Side-chain replacements in a nanobody against a halobacterial nucleotidyl transferase domain

The surface this nanobody covers is a helix bearing aspartates, a tyrosine, a glutamine and a leucine, together with the serine and valines of the loop that follows. It belongs to a polymerase nucleotidyl transferase domain-containing protein from Halobacteria.

Target sequence: MTDADPSLHEQATEAFAAAAQDEFGDQIEDLIVFGSTVRGETRGMDSDVDIFMIVTNESIVDDLRDLAYDVQLDYSVVVSVHVQTAERFAERKNHPFIKHVLSEGRSYA

Starting nanobody: QLQLVESGGGLVQAGGSMRLSCAASRNVPIPAMGWHRQAPGKQRELVAKIVRTRPSYADSVKGRFTISRDNTKNTVYLQMNSLKVEDTAVYYCAAGTEYSPEIYWGQGTQVTVSS

The predicted pose of the binder on its target:
């Protein structure tokens, strides 16, 4: 049973991505999941669901963080959301964290 | 670290009411608070949550339970009316903060609804 079922981390990721796309899809340029959830190596509550988002402007950032709180309580897993505008992202493309996310992450948008 | 202190549980007859409280040990911003429960032999389930000022409820408790909070005390309340035997469970307070990527849990309080 557990071998075939998605983890709580995978379920939380799917729930966050679906809700974000449904509510704000026209303002999301990319939604990238990275870290241990991508590797399938989560261990209960000791690792985050890590999400990196590129958005068109800052107007939805607070709403996206509130959505993360919703999902966090729904699934009892930590959801960490990192949001940047497309303009800011272009300015930071050589930053080590950005390179790591792009090399390891899986896009949902 | 942040500690959540629950109170208000106990024994109540079906159809009765009970109010749970959960107070945070520190005066820090807590954007999200909620209640989960775990009945014998079942998985822990969300009962009610409040993110900022927006409450939401599990279908099984809508219309009977009300979550509210006092932001000046970082305290969340669960008013439980029209209690059913099926509401018997250990109730856990949960919180998410802006300062740590952690979910904080209370110790749990037993609610027992007798027929």

All structures and outcomes here are computed predictions, untested by experiment. Residues are numbered sequentially along each chain, not by an antibody scheme. Every replacement is in the binder, and each candidate is made from and compared with the best design so far, initially the starting nanobody. A replacement is carried forward only where stated.

1. Q: Say we put R52L into CDR2. Is the prediction a gain, a loss, or no real change in binding? A: A large loss. Arg52 lies against the target's Asp66 and forms a salt bridge with it. With leucine, the binder cannot be placed on the target with confidence, probably because a neutral side chain leaves that carboxylate without its partner.

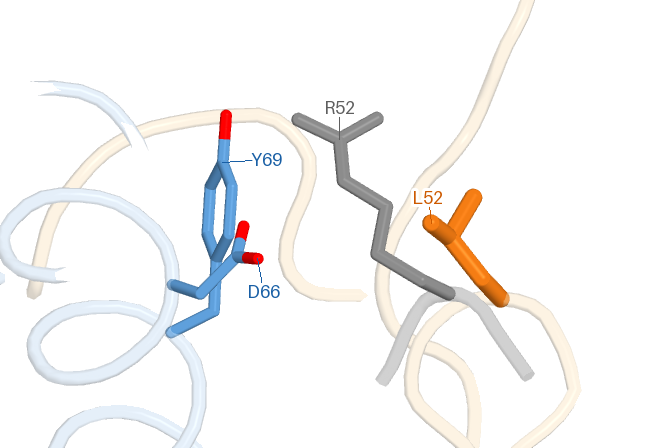
R52L is laid onto the earlier design's pose, with the old side chain gray, the new one orange, and target residues Asp66 and Tyr69 blue. The close-ups each come from a single predicted structure, whose polar contacts are dashed; the description keeps to bonds found in a majority of the models.

2. Q: Would E98I, in CDR3, make the nanobody bind any differently? A: Yes, it is predicted to bind far more weakly. Glu98 only grazes the target's Tyr69, yet the isoleucine candidate has no reliable binding position. So slight a contact does not explain the loss.

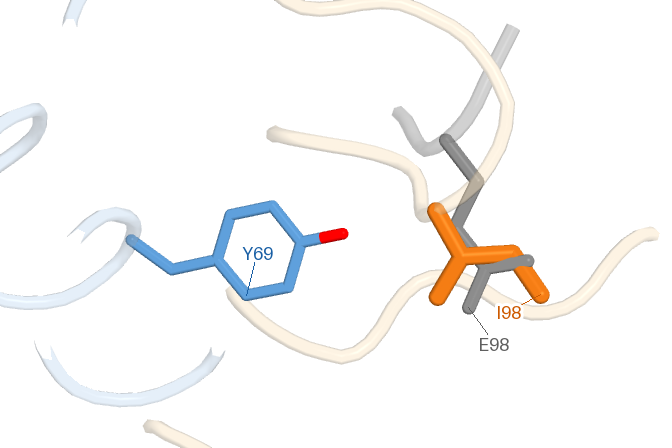
E98I is shown beside the target's Tyr69.

3. Q: What's the likely effect of P101F, in CDR3? A: A large predicted loss in binding. Pro101 sits at the fringe of the interface, just reaching the target's Asp48, Val78 and Ser80. Phenylalanine leaves the arrangement of the complex uncertain, perhaps because a bulky, rigid ring is hard to accommodate there.

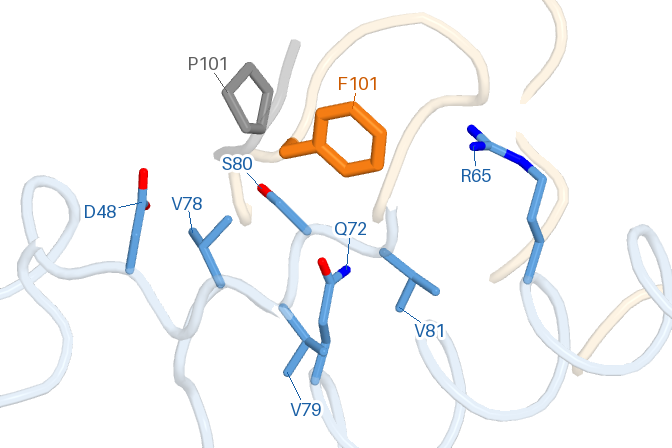
P101F is shown among target residues including Asp48, Val78 and Ser80.

4. Q: How is T97V, in CDR3, expected to bind relative to the best design so far? A: Comparably, by prediction. Threonine and the similarly shaped valine both brush the target's Tyr69, suggesting that the hydroxyl matters little. The binder's Val51 loses its packing against Tyr69 at no evident cost, but with no gain either, Thr97 stays.

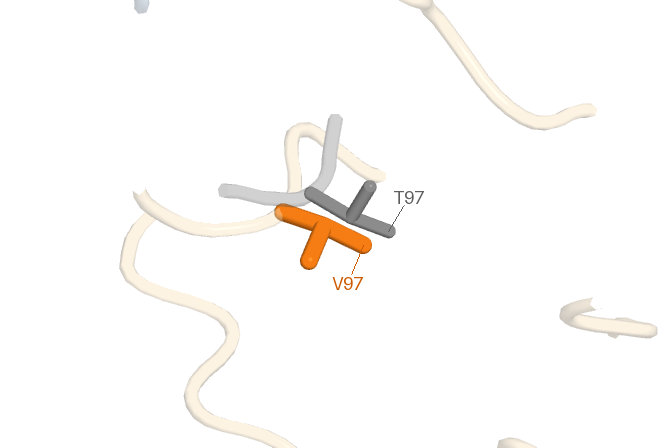
T97V is shown with no target residue near enough to draw.

5. Q: What is the verdict on I103N, in CDR3: tighter, looser, or the same? A: Much looser, as modelled. Ile103 nestles against the target's Gln72, Ser76, Val77 and Val78, where the helix gives way to the loop. With asparagine, no dependable complex emerges. A polar amide is presumably a poor match for the nonpolar valines.

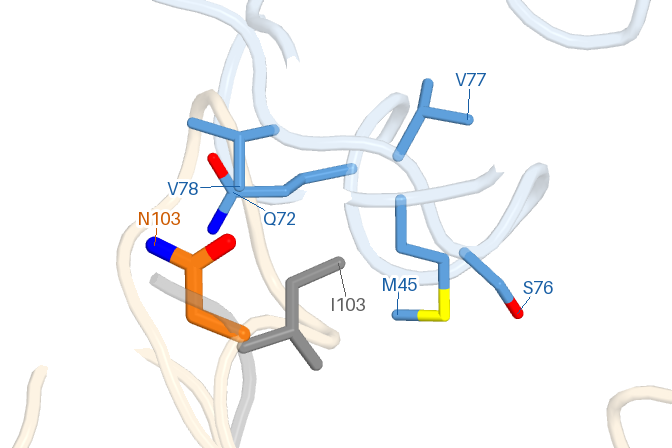
I103N is laid onto the earlier design's pose, near the target's Gln72, Ser76, Val77 and Val78.

6. Q: Say we engineer P101K into CDR3. Gain, loss, or no real change? A: No real change in predicted binding. Like proline, lysine only skims the target's Asp48, Val78 and Ser80, and it forms no salt bridge with the aspartate. Elsewhere, the binder's Glu98 settles against the target's Tyr69. Proline itself seems dispensable, and a flexible, polar chain may fit where phenylalanine does not.

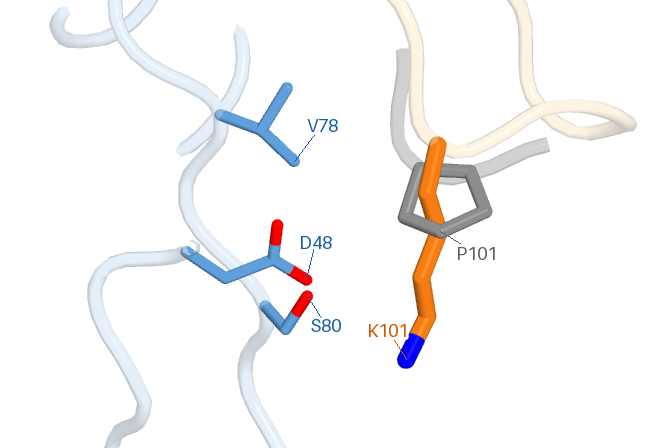
P101K is shown with the target's Asp48, Val78 and Ser80.

7. Q: Would A32G, in CDR1, change how the nanobody binds? A: Yes, it is expected to bind more weakly. The methyl group of Ala32 rests on the target's Tyr69, and with glycine the binder's placement becomes doubtful. Losing that small nonpolar contact, loosening the loop, or both could be responsible.

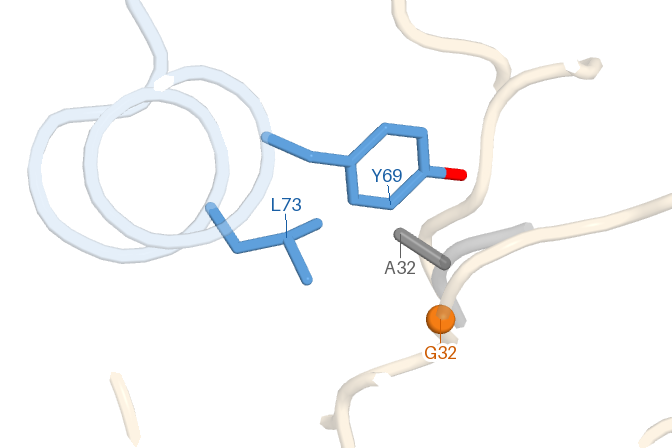
A32G is shown with the target's Tyr69 and Leu73.

8. Q: What is K49Q, in CDR2, likely to do? A: It sharply reduces predicted binding. Lys49 forms salt bridges with the target's Asp70 and Asp74, hydrogen-bonds to the backbone of Asp70 and lies along Leu73. The glutamine candidate yields no trustworthy complex. Glutamine can donate hydrogen bonds but is neutral, which points to positive charge as the need here.

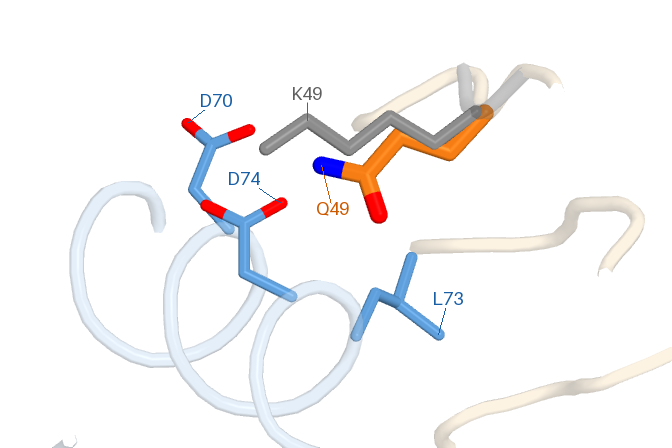
K49Q is laid onto the earlier design's pose, beside the target's Asp70, Leu73 and Asp74.

9. Q: How should E102A, in CDR3, compare with the best design so far? A: Predicted binding improves. Glutamate and alanine alike make only glancing contact with the target's Gln72 and Val78, so the contacts do not explain the gain. Shedding a negative charge near an acidic surface may help. E102A is carried forward.

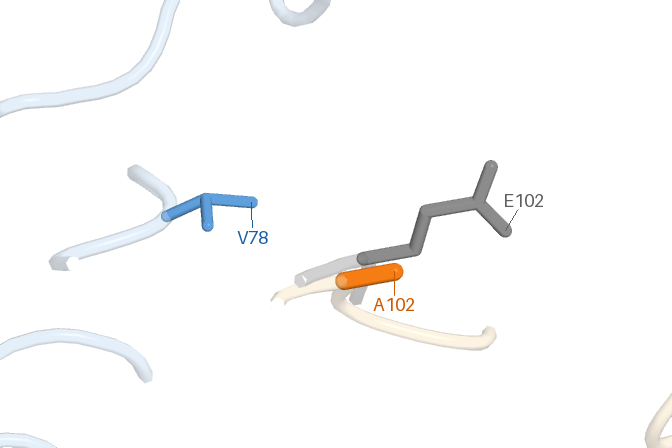
E102A is shown beside the target's Val78.

10. Q: Does I103V, in CDR3, give tighter, looser, or the same binding? A: Far looser, by prediction. Valine keeps the nonpolar, branched character of isoleucine and is just one carbon smaller. Even so, the fit against the target's Gln72, Ser76, Val77 and Val78 gives way to an uncertain placement. This patch appears to demand reach as well as hydrophobicity.

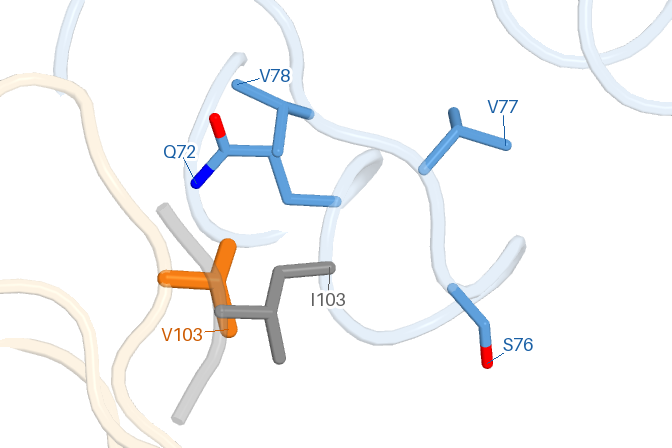
I103V is shown with the target's Gln72, Ser76, Val77 and Val78.

11. Q: Suppose we introduce V51D into CDR2. Gain, loss, or no real change? A: A large loss in computed binding. Val51 presses against the target's Asp66, Tyr69 and Asp70, whereas the aspartate candidate finds no convincing position. A carboxylate here would probably be repelled by the target's aspartates, while giving up valine's nonpolar surface.

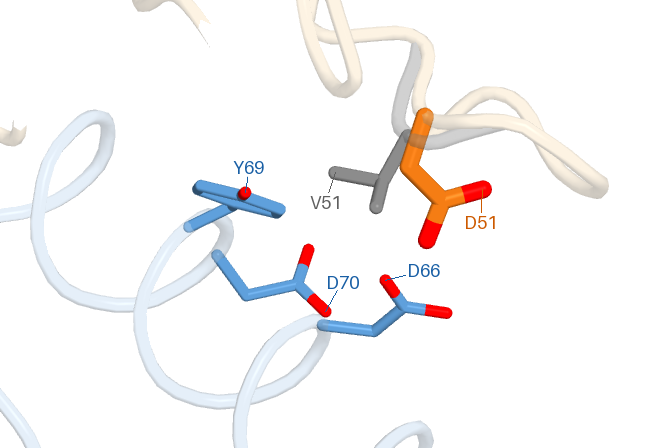
V51D is laid onto the earlier design's pose, next to the target's Asp66, Tyr69 and Asp70.

12. Q: Would G96L, in CDR3, leave the nanobody binding any differently? A: Yes, it is predicted to bind far more strongly. Gly96 has no side chain and scarcely reaches the target's Gln72. Leucine packs against Tyr69, Gln72 and Leu73, neighbours on one face of the target helix. It apparently fills an empty space and buries nonpolar surface on both partners. G96L joins E102A in the best design so far.

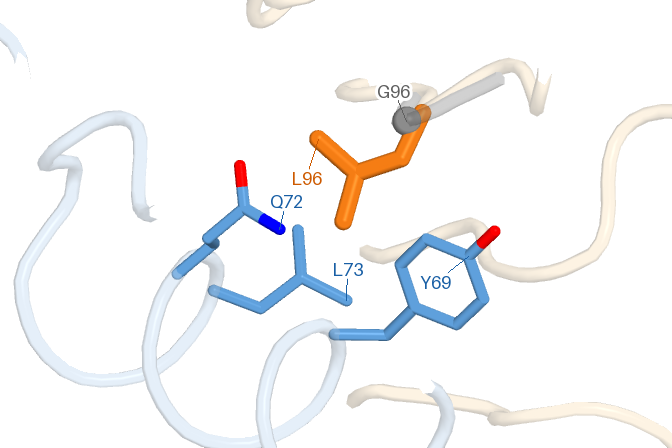
G96L is shown with the target's Tyr69, Gln72 and Leu73.

13. Q: What's the likely effect of M33W, in CDR1? A: No real change in modelled binding. Methionine has only marginal contact with the target's Leu73, and the larger tryptophan has no more. The added bulk seems not to engage the target, and Met33 stays.

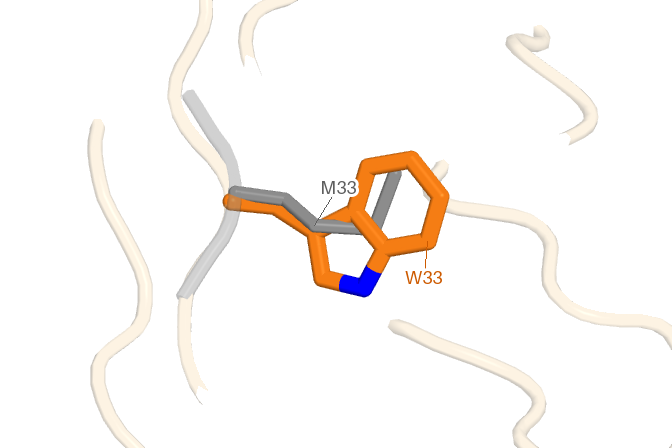
M33W is shown with no target residue close enough to appear.

14. Q: What outcome is expected for K49E, in CDR2, relative to the best design so far? A: Predicted binding is severely impaired. Glutamate still lies against the target's Leu73, but lysine's salt bridges and backbone hydrogen bond are gone, and a negative charge now sits close to Asp70 and Asp74. Together with K49Q, this suggests that packing cannot stand in for the positive charge.

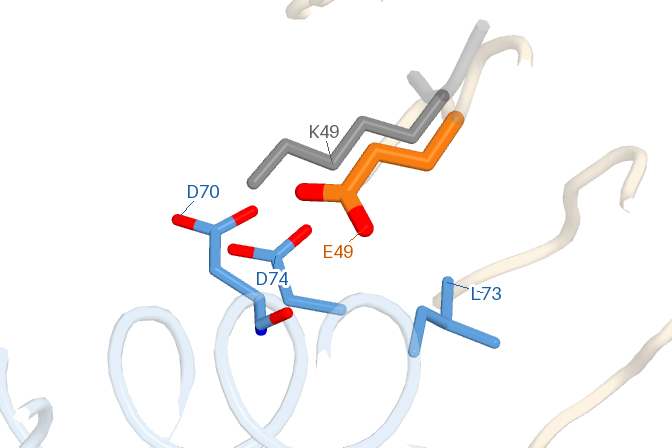
K49E is shown with the target's Asp70, Leu73 and Asp74.

15. Q: What is the verdict on L96A, in CDR3: tighter, looser, or the same? A: Much looser, as computed. Where leucine fits against the target's Tyr69, Gln72 and Leu73, alanine only brushes Tyr69 and Gln72 and misses Leu73. Like glycine, it seems too small to span the gap to the helix.

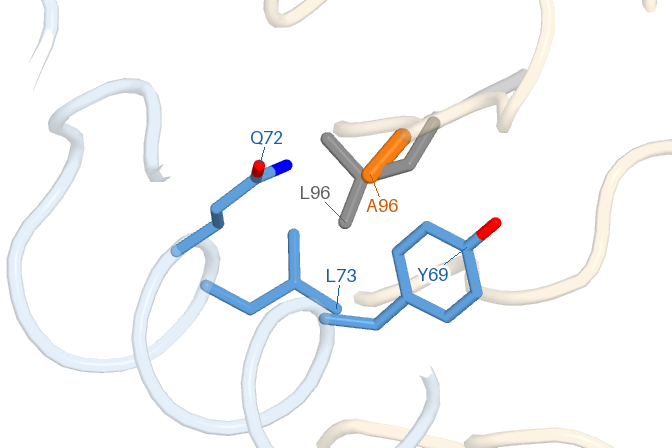
L96A is shown with the target's Tyr69, Gln72 and Leu73.

16. Q: Say we make V51T in CDR2. Gain, loss, or no real change? A: A large predicted loss. Valine sits snugly on the target's Asp66, Tyr69 and Asp70, while threonine hardly meets the aspartates and loses Tyr69. New packing of the binder's Lys49 against the target's Asp70 does not compensate. Since threonine merely trades a methyl for a hydroxyl, this position seems to disfavor polarity even without a charge.

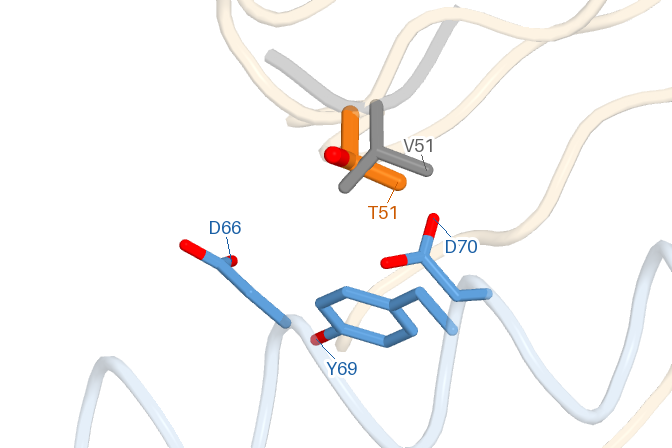
V51T is shown with the target's Asp66, Tyr69 and Asp70.

17. Q: Would L96M, in CDR3, alter binding? A: Yes, it is predicted to be weaker, though the drop is smaller than with alanine. Methionine meets the same target residues as leucine, Tyr69, Gln72 and Leu73, so the contacts alone do not account for the difference. Its flexible, unbranched chain may fill the space less snugly or cost more to hold still.

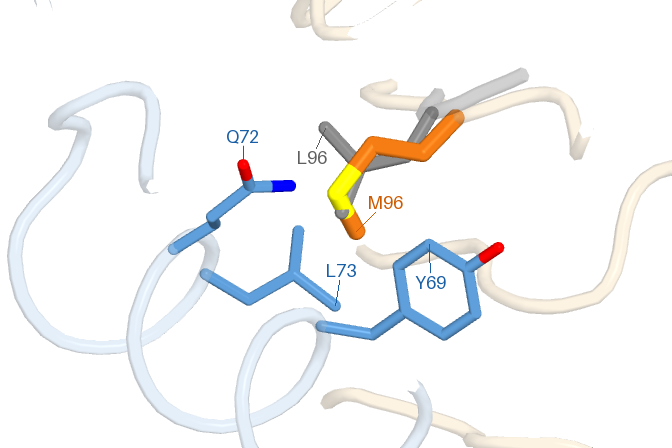
L96M is shown with the target's Tyr69, Gln72 and Leu73.

18. Q: What is I103A, in CDR3, likely to do? A: It causes a large loss in predicted binding. In the best design so far, Ile103 covers the target's Ser76, Val77 and Val78, while alanine just grazes Gln72. The binder's framework also loses packing, of His36 against the target's Leu73 and of Trp105 against its Ser76. A new hydrogen bond from the backbone of the binder's Pro101 to the target's Gln72 does not make up for this. Isoleucine may both grip the loop and keep the nearby framework seated.

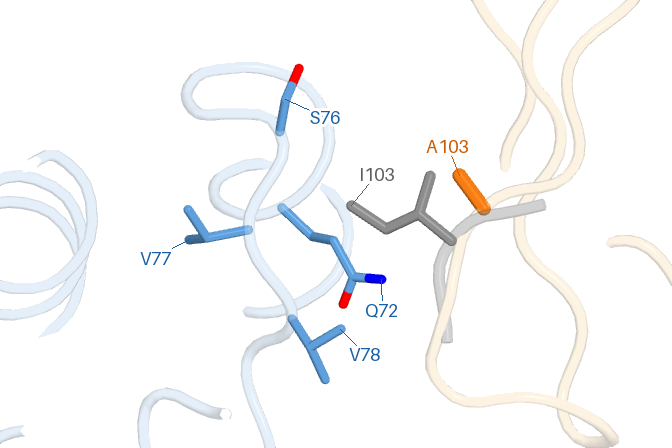
I103A is shown with the target's Gln72, Ser76, Val77 and Val78.

The best design overall is candidate 12, which carries E102A and G96L. It is predicted to bind far better than the starting nanobody, and its interface is modelled with confidence.

Final sequence: QLQLVESGGGLVQAGGSMRLSCAASRNVPIPAMGWHRQAPGKQRELVAKIVRTRPSYADSVKGRFTISRDNTKNTVYLQMNSLKVEDTAVYYCAALTEYSPAIYWGQGTQVTVSS

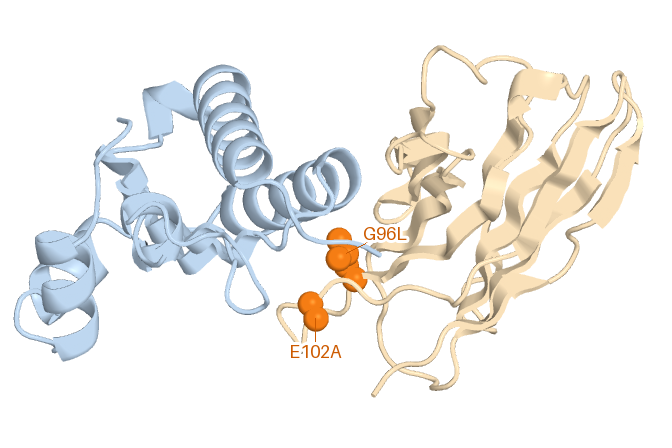
The final complex is shown with the target pale blue, the binder pale orange, and the side chains from G96L and E102A as orange spheres.

Against this target, the predictions favor positive charges facing the helix's aspartates: the binder's Lys49 for Asp70 and Asp74, and its Arg52 for Asp66. They also favor closely sized nonpolar side chains: leucine at binder position 96 against the target's Tyr69, Gln72 and Leu73, valine at 51 and alanine at 32 against its Tyr69, and isoleucine at 103 against its loop from Ser76 to Val78. The binder's Pro31, His36, Leu46 and Trp105 complete the modelled interface, though no candidate tests them.

At the binder's margins, the predictions prefer alanine to glutamate at 102 and are indifferent to M33W, T97V and P101K. They disfavor losing the positive charge at 49 or 52, polar or acidic side chains at 51, smaller ones at 32, 96 or 103, methionine at 96, isoleucine at 98 and phenylalanine at 101.